# Reading the interface between a minibinder and alkaline shock protein 23

The starting design is an 84-residue helical minibinder that rests its first two helices against alkaline shock protein 23, from the Terrabacteria group.

Target sequence: MTINQKTPYGGIAISMEAIASVAGGAASECYGVVGLASKNSLRENINELLKKEDYIKGVYASESKKTGYEVDVYIIVAYGVKITEVVSEVQKKVKYVLEKTFQIPFNAVNVYVQDVKDTL

Starting design: GPVRKMSPAERKKYGALLRKLLNAVTFAKKDGKDTARLRRLYDEFDDAYQRGDADKAEAMTAEVRQAIKEDVGDEYVKLLFLDQ

Binder helix 1 follows a target strand. Its R19 lies against target V113, Q114 and D115 and hydrogen-bonds to the Q114 backbone, while its N23 meets target Y112 and bonds to the V113 backbone. Binder T26 sits on target N110 and Y112, and binder K30 touches N110 and forms a salt bridge with target D72.

At a neighboring patch, binder L22 covers target I83 and T84. From helix 2, binder Y42 also meets T84, and binder D46 pairs with target K82.

All structures and outcomes here are computed predictions, with nothing measured in a laboratory. Substitutions always refer to the binder.

## 1. N23Y/L79Y

If N23Y/L79Y were the only difference from the starting design, would binding remain the same?

Prediction: No, it is expected to decrease sharply, and no reliable pose emerges. Tyrosine probably cannot reproduce the small N23 amide's bond to the target V113 backbone, although binder L79, which grazes target N45 and I46, changes too.

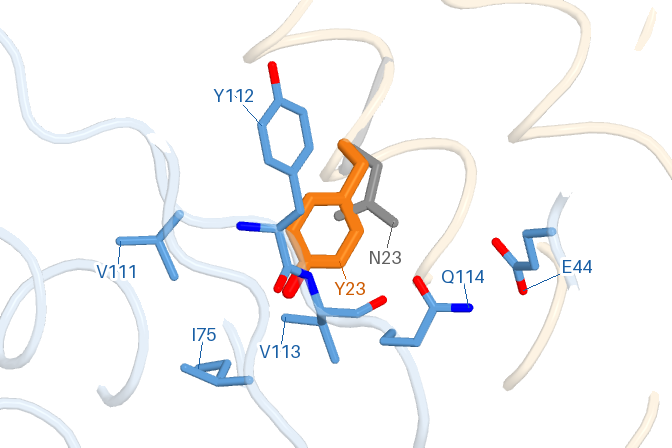
N23Y overlaid on the earlier pose near target Y112 and V113, with the old side chain gray, the new one orange and target residues blue. Here and below, any dashes link polar atoms that lie close in one sampled model; some don't hold up in repeat predictions, and the text doesn't count them.

## 2. K30Y/D83L

Does binding drop with K30Y/D83L?

Prediction: Yes, modelled binding drops steeply, leaving the binder's placement uncertain. Tyrosine lacks the positive charge that pairs binder K30 with target D72. Binder D83 has no lasting target contact, so K30Y is the likelier cause.

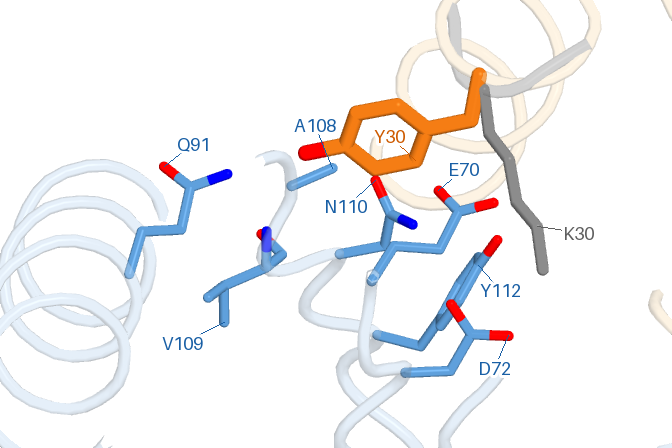
K30Y overlaid on the earlier pose near target D72 and N110.

## 3. T26F/F27M/L80R

Is binding worse or better with T26F/F27M/L80R?

Prediction: Far worse, with no dependable model of the complex. Binder T26 fits against target N110 and Y112, where a phenyl ring may be too large. Binder F27 only brushes Y112 and binder L80 makes no stable contact, but neither substitution can be cleared.

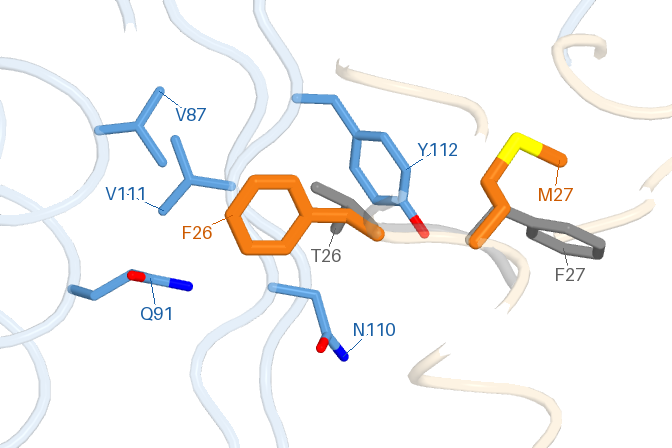
T26F/F27M overlaid on the earlier pose near target N110, V111 and Y112.

## 4. N23Y/K78H

Would N23Y/K78H be a gain or a loss?

Prediction: A large loss of expected binding, again without a trustworthy pose. Binder K78 only skims target N45. N23Y has now fared badly with different companions, which strengthens the suspicion that tyrosine fits poorly beside target Y112 and V113.

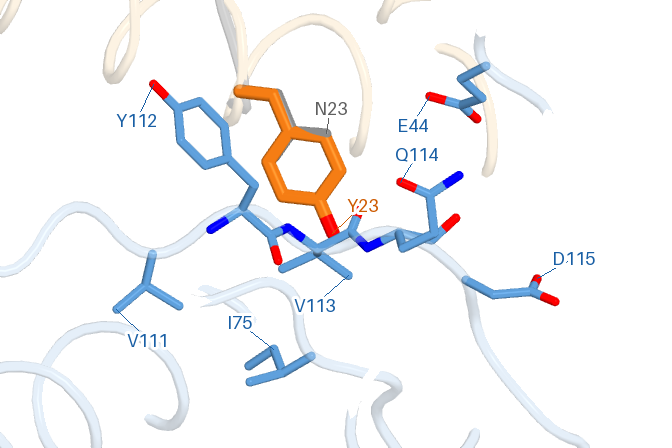
N23Y overlaid on the earlier pose near target Y112, V113 and Q114.

## 5. Q50H/F81A

Is Q50H/F81A a good idea or a bad one?

Prediction: A bad idea; computed binding drops. Neither original residue holds a steady target contact, and the new A81 only grazes target L42. The binder shifts and its L22 leaves target T84, suggesting an indirect cost that the local contacts do not explain.

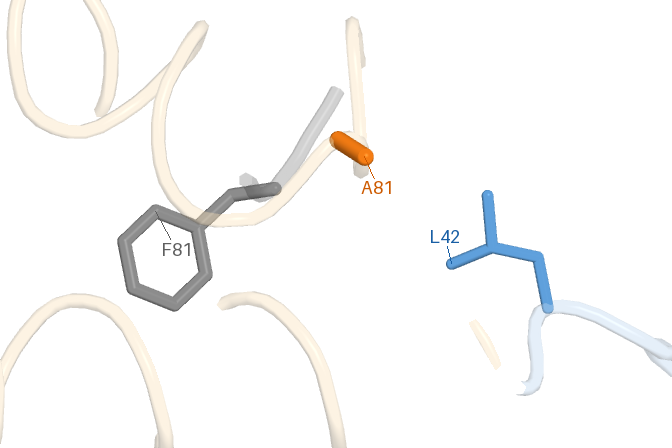
F81A near target L42, with the old binder overlaid on the new pose.

## 6. K30Y/D46V

How does predicted affinity change with K30Y/D46V?

Prediction: It falls sharply, and the binder cannot be placed reliably. Both starting salt bridges lose their binder partner, K30 for target D72 and D46 for target K82. Neutral side chains plausibly loosen both helices at once.

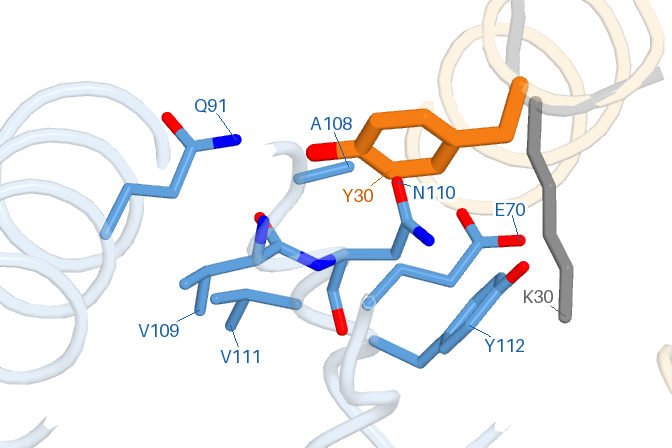
K30Y overlaid on the earlier pose near target E70, N110 and Y112.

## 7. T26S/Y76L/L80M

With only T26S/Y76L/L80M changed, would binding stay the same?

Prediction: No, modelled binding decreases greatly, and the pose is unresolved. Serine keeps the hydroxyl of binder T26 but loses a methyl group that may help it fit against target N110 and Y112. Binder Y76 and L80 lack steady target contacts, though they might support the fold.

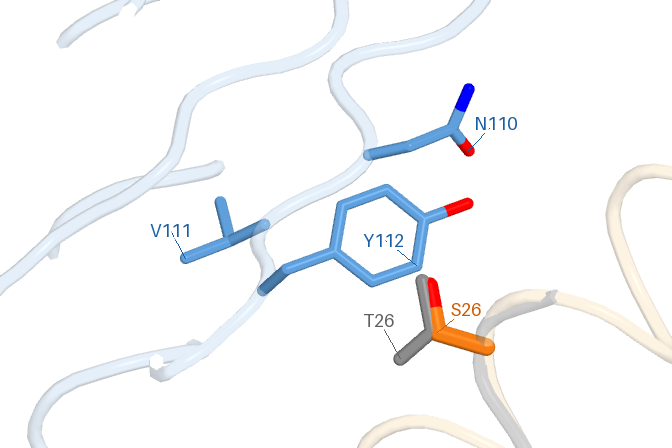
T26S overlaid on the earlier pose near target N110, V111 and Y112.

## 8. K30H/K78N/L79H

Does the K30H/K78N/L79H mutant lose binding?

Prediction: Yes, expected binding drops heavily, with no convincing arrangement of the two chains. Histidine is shorter than lysine and mostly neutral, so it probably serves target D72 poorly. The other substitutions alter light contacts with target N45 and I46 and may contribute.

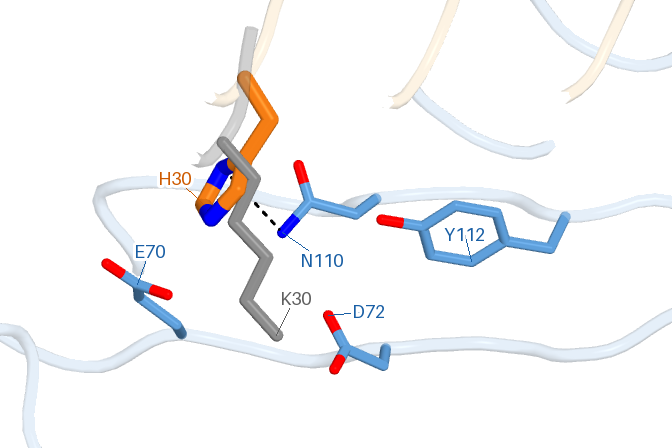
K30H near target E70, D72, N110 and Y112.

## 9. L22Q/Y42L

Is binding worse or better with L22Q/Y42L?

Prediction: Better. In a shifted pose, binder Q22 meets target I83 and V87, where leucine met I83 and T84, and the smaller binder L42 retains T84. Binder R11 gains packing and a hydrogen bond with target Y79, and binder L18 reaches I83. The benefit may come from this reseating, and neither substitution earns sole credit. This mutant becomes the best design so far.

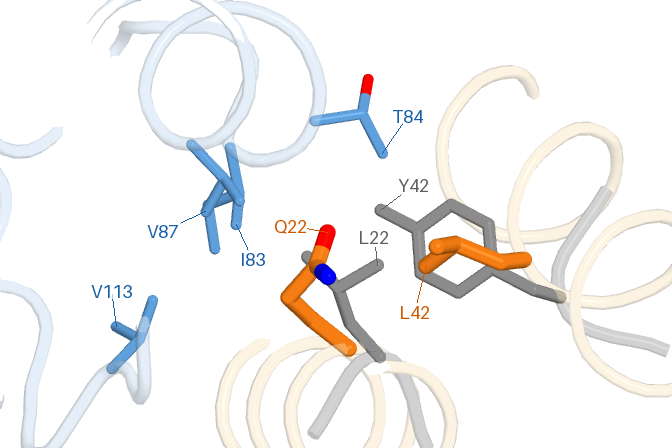
L22Q/Y42L near target I83, T84 and V87.

## 10. Q22Y/K30Y/L79Y

Would Q22Y/K30Y/L79Y bring a gain or a loss?

Prediction: A large loss of computed binding, with no credible pose. Tyrosines replace binder Q22 at target I83 and V87, binder K30 at target D72, and binder L79, which now rests on target R43. The lost charge is a familiar suspect, and crowding may add to it.

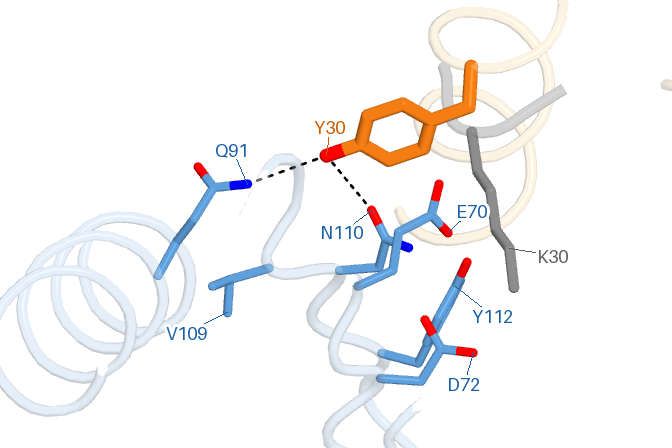
K30Y near target D72, N110 and Y112.

## 11. N23F/Q50A/L79Y

What about N23F/Q50A/L79Y: good idea or bad?

Prediction: Bad; modelled binding drops. Binder F23 spreads over target I46 and Y112 through Q114 but gives up the V113 backbone bond. Binder A50 still touches target K82, and binder Y79 trades target R43 for N45, E48 and L49.

Binder Q22 gains backbone bonds to target V111 and V113 while leaving V87, and binder R11 and T26 lose contacts. The new interactions apparently do not repay the old ones.

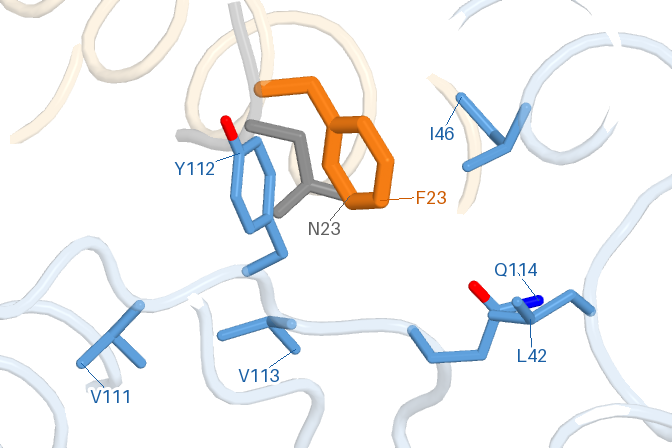
N23F near target I46, Y112, V113 and Q114.

## 12. Q22V/K30Q

What happens to predicted affinity with Q22V/K30Q?

Prediction: It holds about steady, and the pair is not kept. Binder V22 only skims target I83 and V87. Binder Q30 loses the salt bridge to target D72 but keeps N110 and hydrogen-bonds to Y112, while a shift pairs binder D47 with target K82. The D72 bridge therefore seems replaceable when other polar contacts compensate.

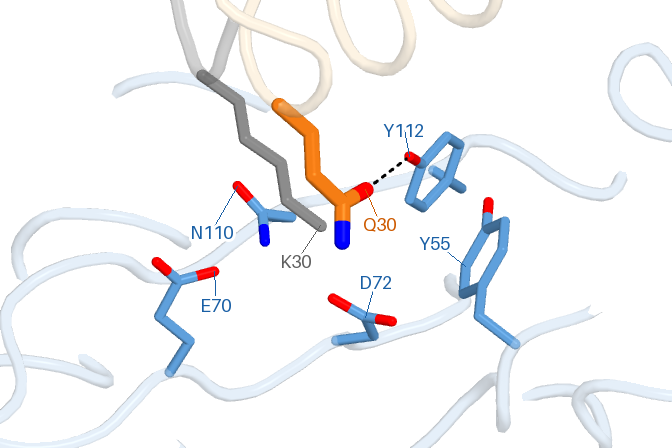
K30Q near target D72, N110 and Y112.

## 13. L42V/F45L

If L42V/F45L were the only difference from the best design so far, would binding remain the same?

Prediction: No, it is expected to increase. Binder V42 touches target T84 more lightly than leucine does, and binder position 45 has no lasting contact before or after.

The smaller side chains may let helix 2 settle differently. Binder D43 gains a hydrogen bond to target T84, binder D47 a salt bridge to target K82, and binder R19 a bond to the target V113 backbone. The earlier gains at binder R11 and L18 disappear. Both substitutions are carried forward.

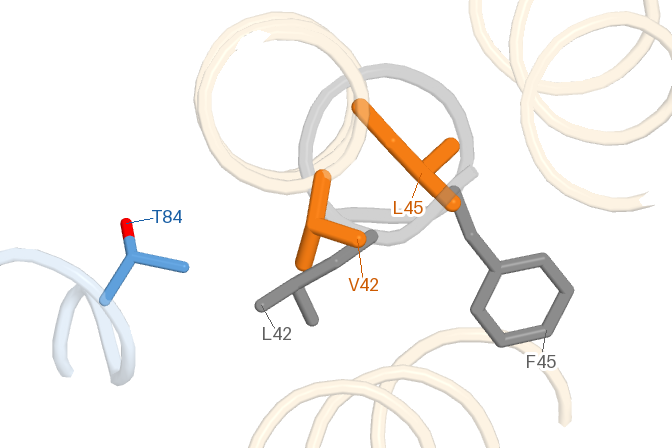
L42V/F45L shown with target T84.

## 14. Q22F/T26A

Does binding drop with Q22F/T26A?

Prediction: Yes, computed binding plunges, and the pose becomes uncertain. Binder T26 by now hydrogen-bonds to the target V111 backbone, which alanine's side chain cannot do. Phenylalanine may also crowd target I83 and V87, so either change could be responsible.

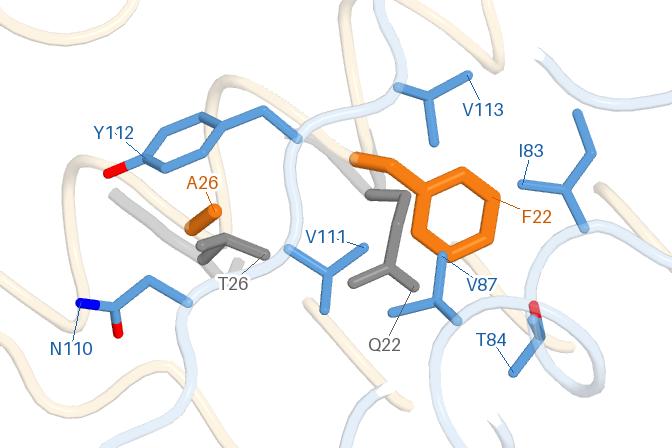
Q22F/T26A near target I83, V87, V111 and Y112.

## 15. R19V/D74E

Is binding worse or better with R19V/D74E?

Prediction: Neither; modelled binding is about unchanged, and the pair is set aside. Binder V19 still touches target V113, without arginine's backbone bond or its reach to target V116. Binder Q50 also loses a bond to target G80, and binder position 74 stays out of steady contact. These particular bonds appear dispensable.

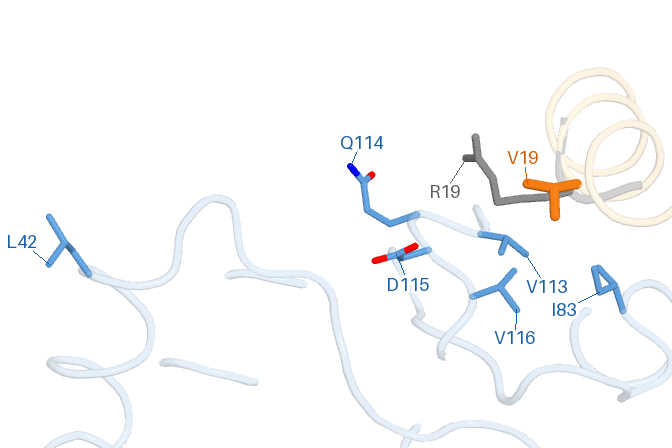
R19V near target V113, Q114, D115 and V116.

## 16. D43E/Y49E

Would D43E/Y49E be a gain or a loss?

Prediction: Neither one, so it is not adopted. Binder D43 bonds to target K82 and T84, whereas the longer glutamate merely brushes them. Binder E49 loses a faint contact with target Y79, and binder R19 loses its bond to target V113. Neighboring binder aspartates may cushion the change.

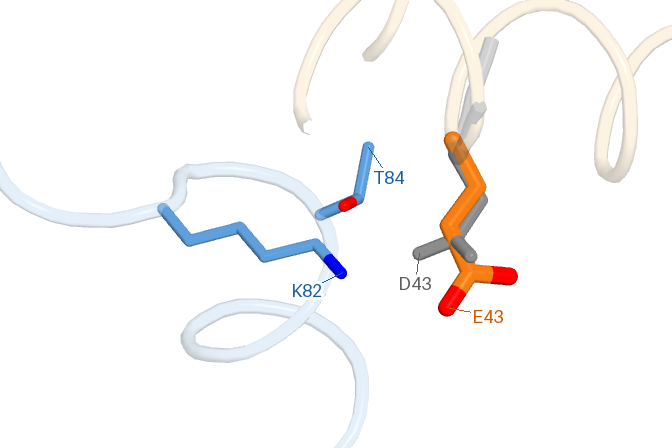
D43E near target K82 and T84.

## 17. S7T/F27K/R40A

Is S7T/F27K/R40A a good idea or a bad one?

Prediction: A good idea; expected affinity rises. Binder position 27 grazes target Y112 before and after, and positions 7 and 40 make no lasting contact, so the contacts do not explain the gain. All three substitutions join the best design so far.

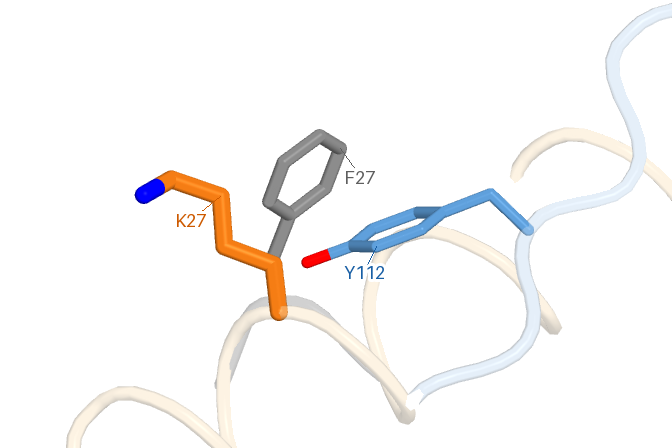
F27K beside target Y112.

## 18. K27W/K30Y

How does predicted affinity respond to K27W/K30Y?

Prediction: It falls steeply, and no reliable complex emerges. Two large rings replace lysines near target N110 and Y112, removing the charge that faces target D72. Every mutant containing K30Y fares very badly, although none tests it alone.

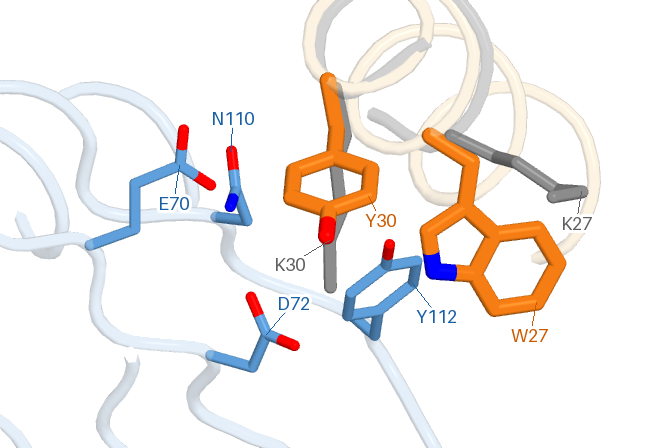
K27W/K30Y overlaid on the earlier pose near target D72, N110 and Y112.

## 19. Q22D/K27A

Would binding remain the same with only Q22D/K27A changed?

Prediction: No, it is expected to decrease. Binder D22 keeps target I83 and V87, and binder A27 still brushes target Y112, but binder T26 loses its packing against target V111. A negative charge beside two hydrophobic side chains is a plausible cost, though K27A may share the blame.

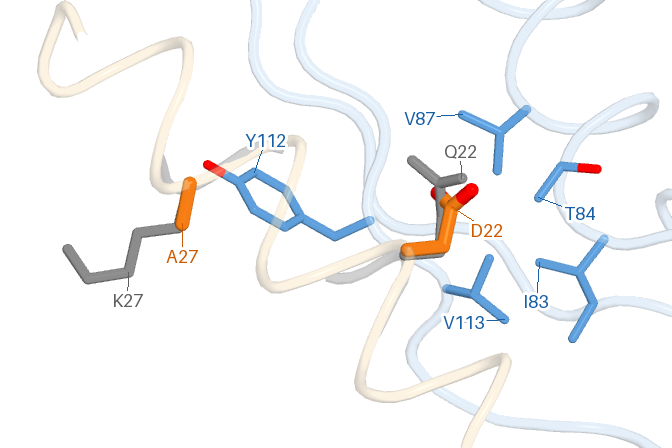
Q22D/K27A near target I83, V87 and Y112.

## What this target wants from a binder

The best design overall is mutant 17, which carries S7T/L22Q/F27K/R40A/Y42V/F45L relative to the start. Its predicted binding is far better, and its interface is modelled with confidence.

Final design: GPVRKMTPAERKKYGALLRKLQNAVTKAKKDGKDTARLRALVDELDDAYQRGDADKAEAMTAEVRQAIKEDVGDEYVKLLFLDQ

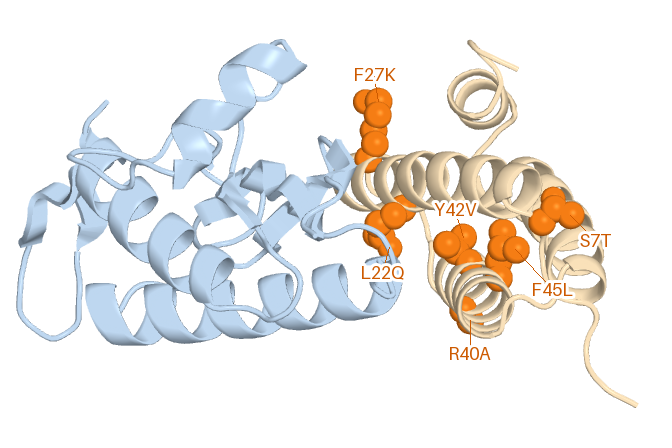
The final complex, with the target pale blue, the binder pale orange and side chains that differ from the start as orange spheres.

Along the target strand, the predictions favor compact polar side chains that bond to the backbone: binder N23 to target V113, and binder T26 to target V111. They favor a long polar residue at binder position 30, either lysine facing target D72 or, in one tolerated mutant, glutamine reaching target Y112. Binder R19 also bonds to the target backbone, but valine is tolerated there.

At the neighboring patch, they favor an uncharged, moderately sized residue such as binder Q22 against target I83 and V87. Helix 2 presents an acidic face, with binder D43 and D47 pairing with target K82 and binder D46 bonding to target I83 and T84. Binder Q50 adds bonds to the backbone of target G80 and V81. Smaller hydrophobic residues at binder positions 42 and 45 accompany this arrangement.

The predictions disfavor aromatic rings at binder positions 22, 23, 26 and 30, trimming T26 to serine or alanine, and aspartate at position 22. Because every mutant combines substitutions, each of these preferences remains an inference.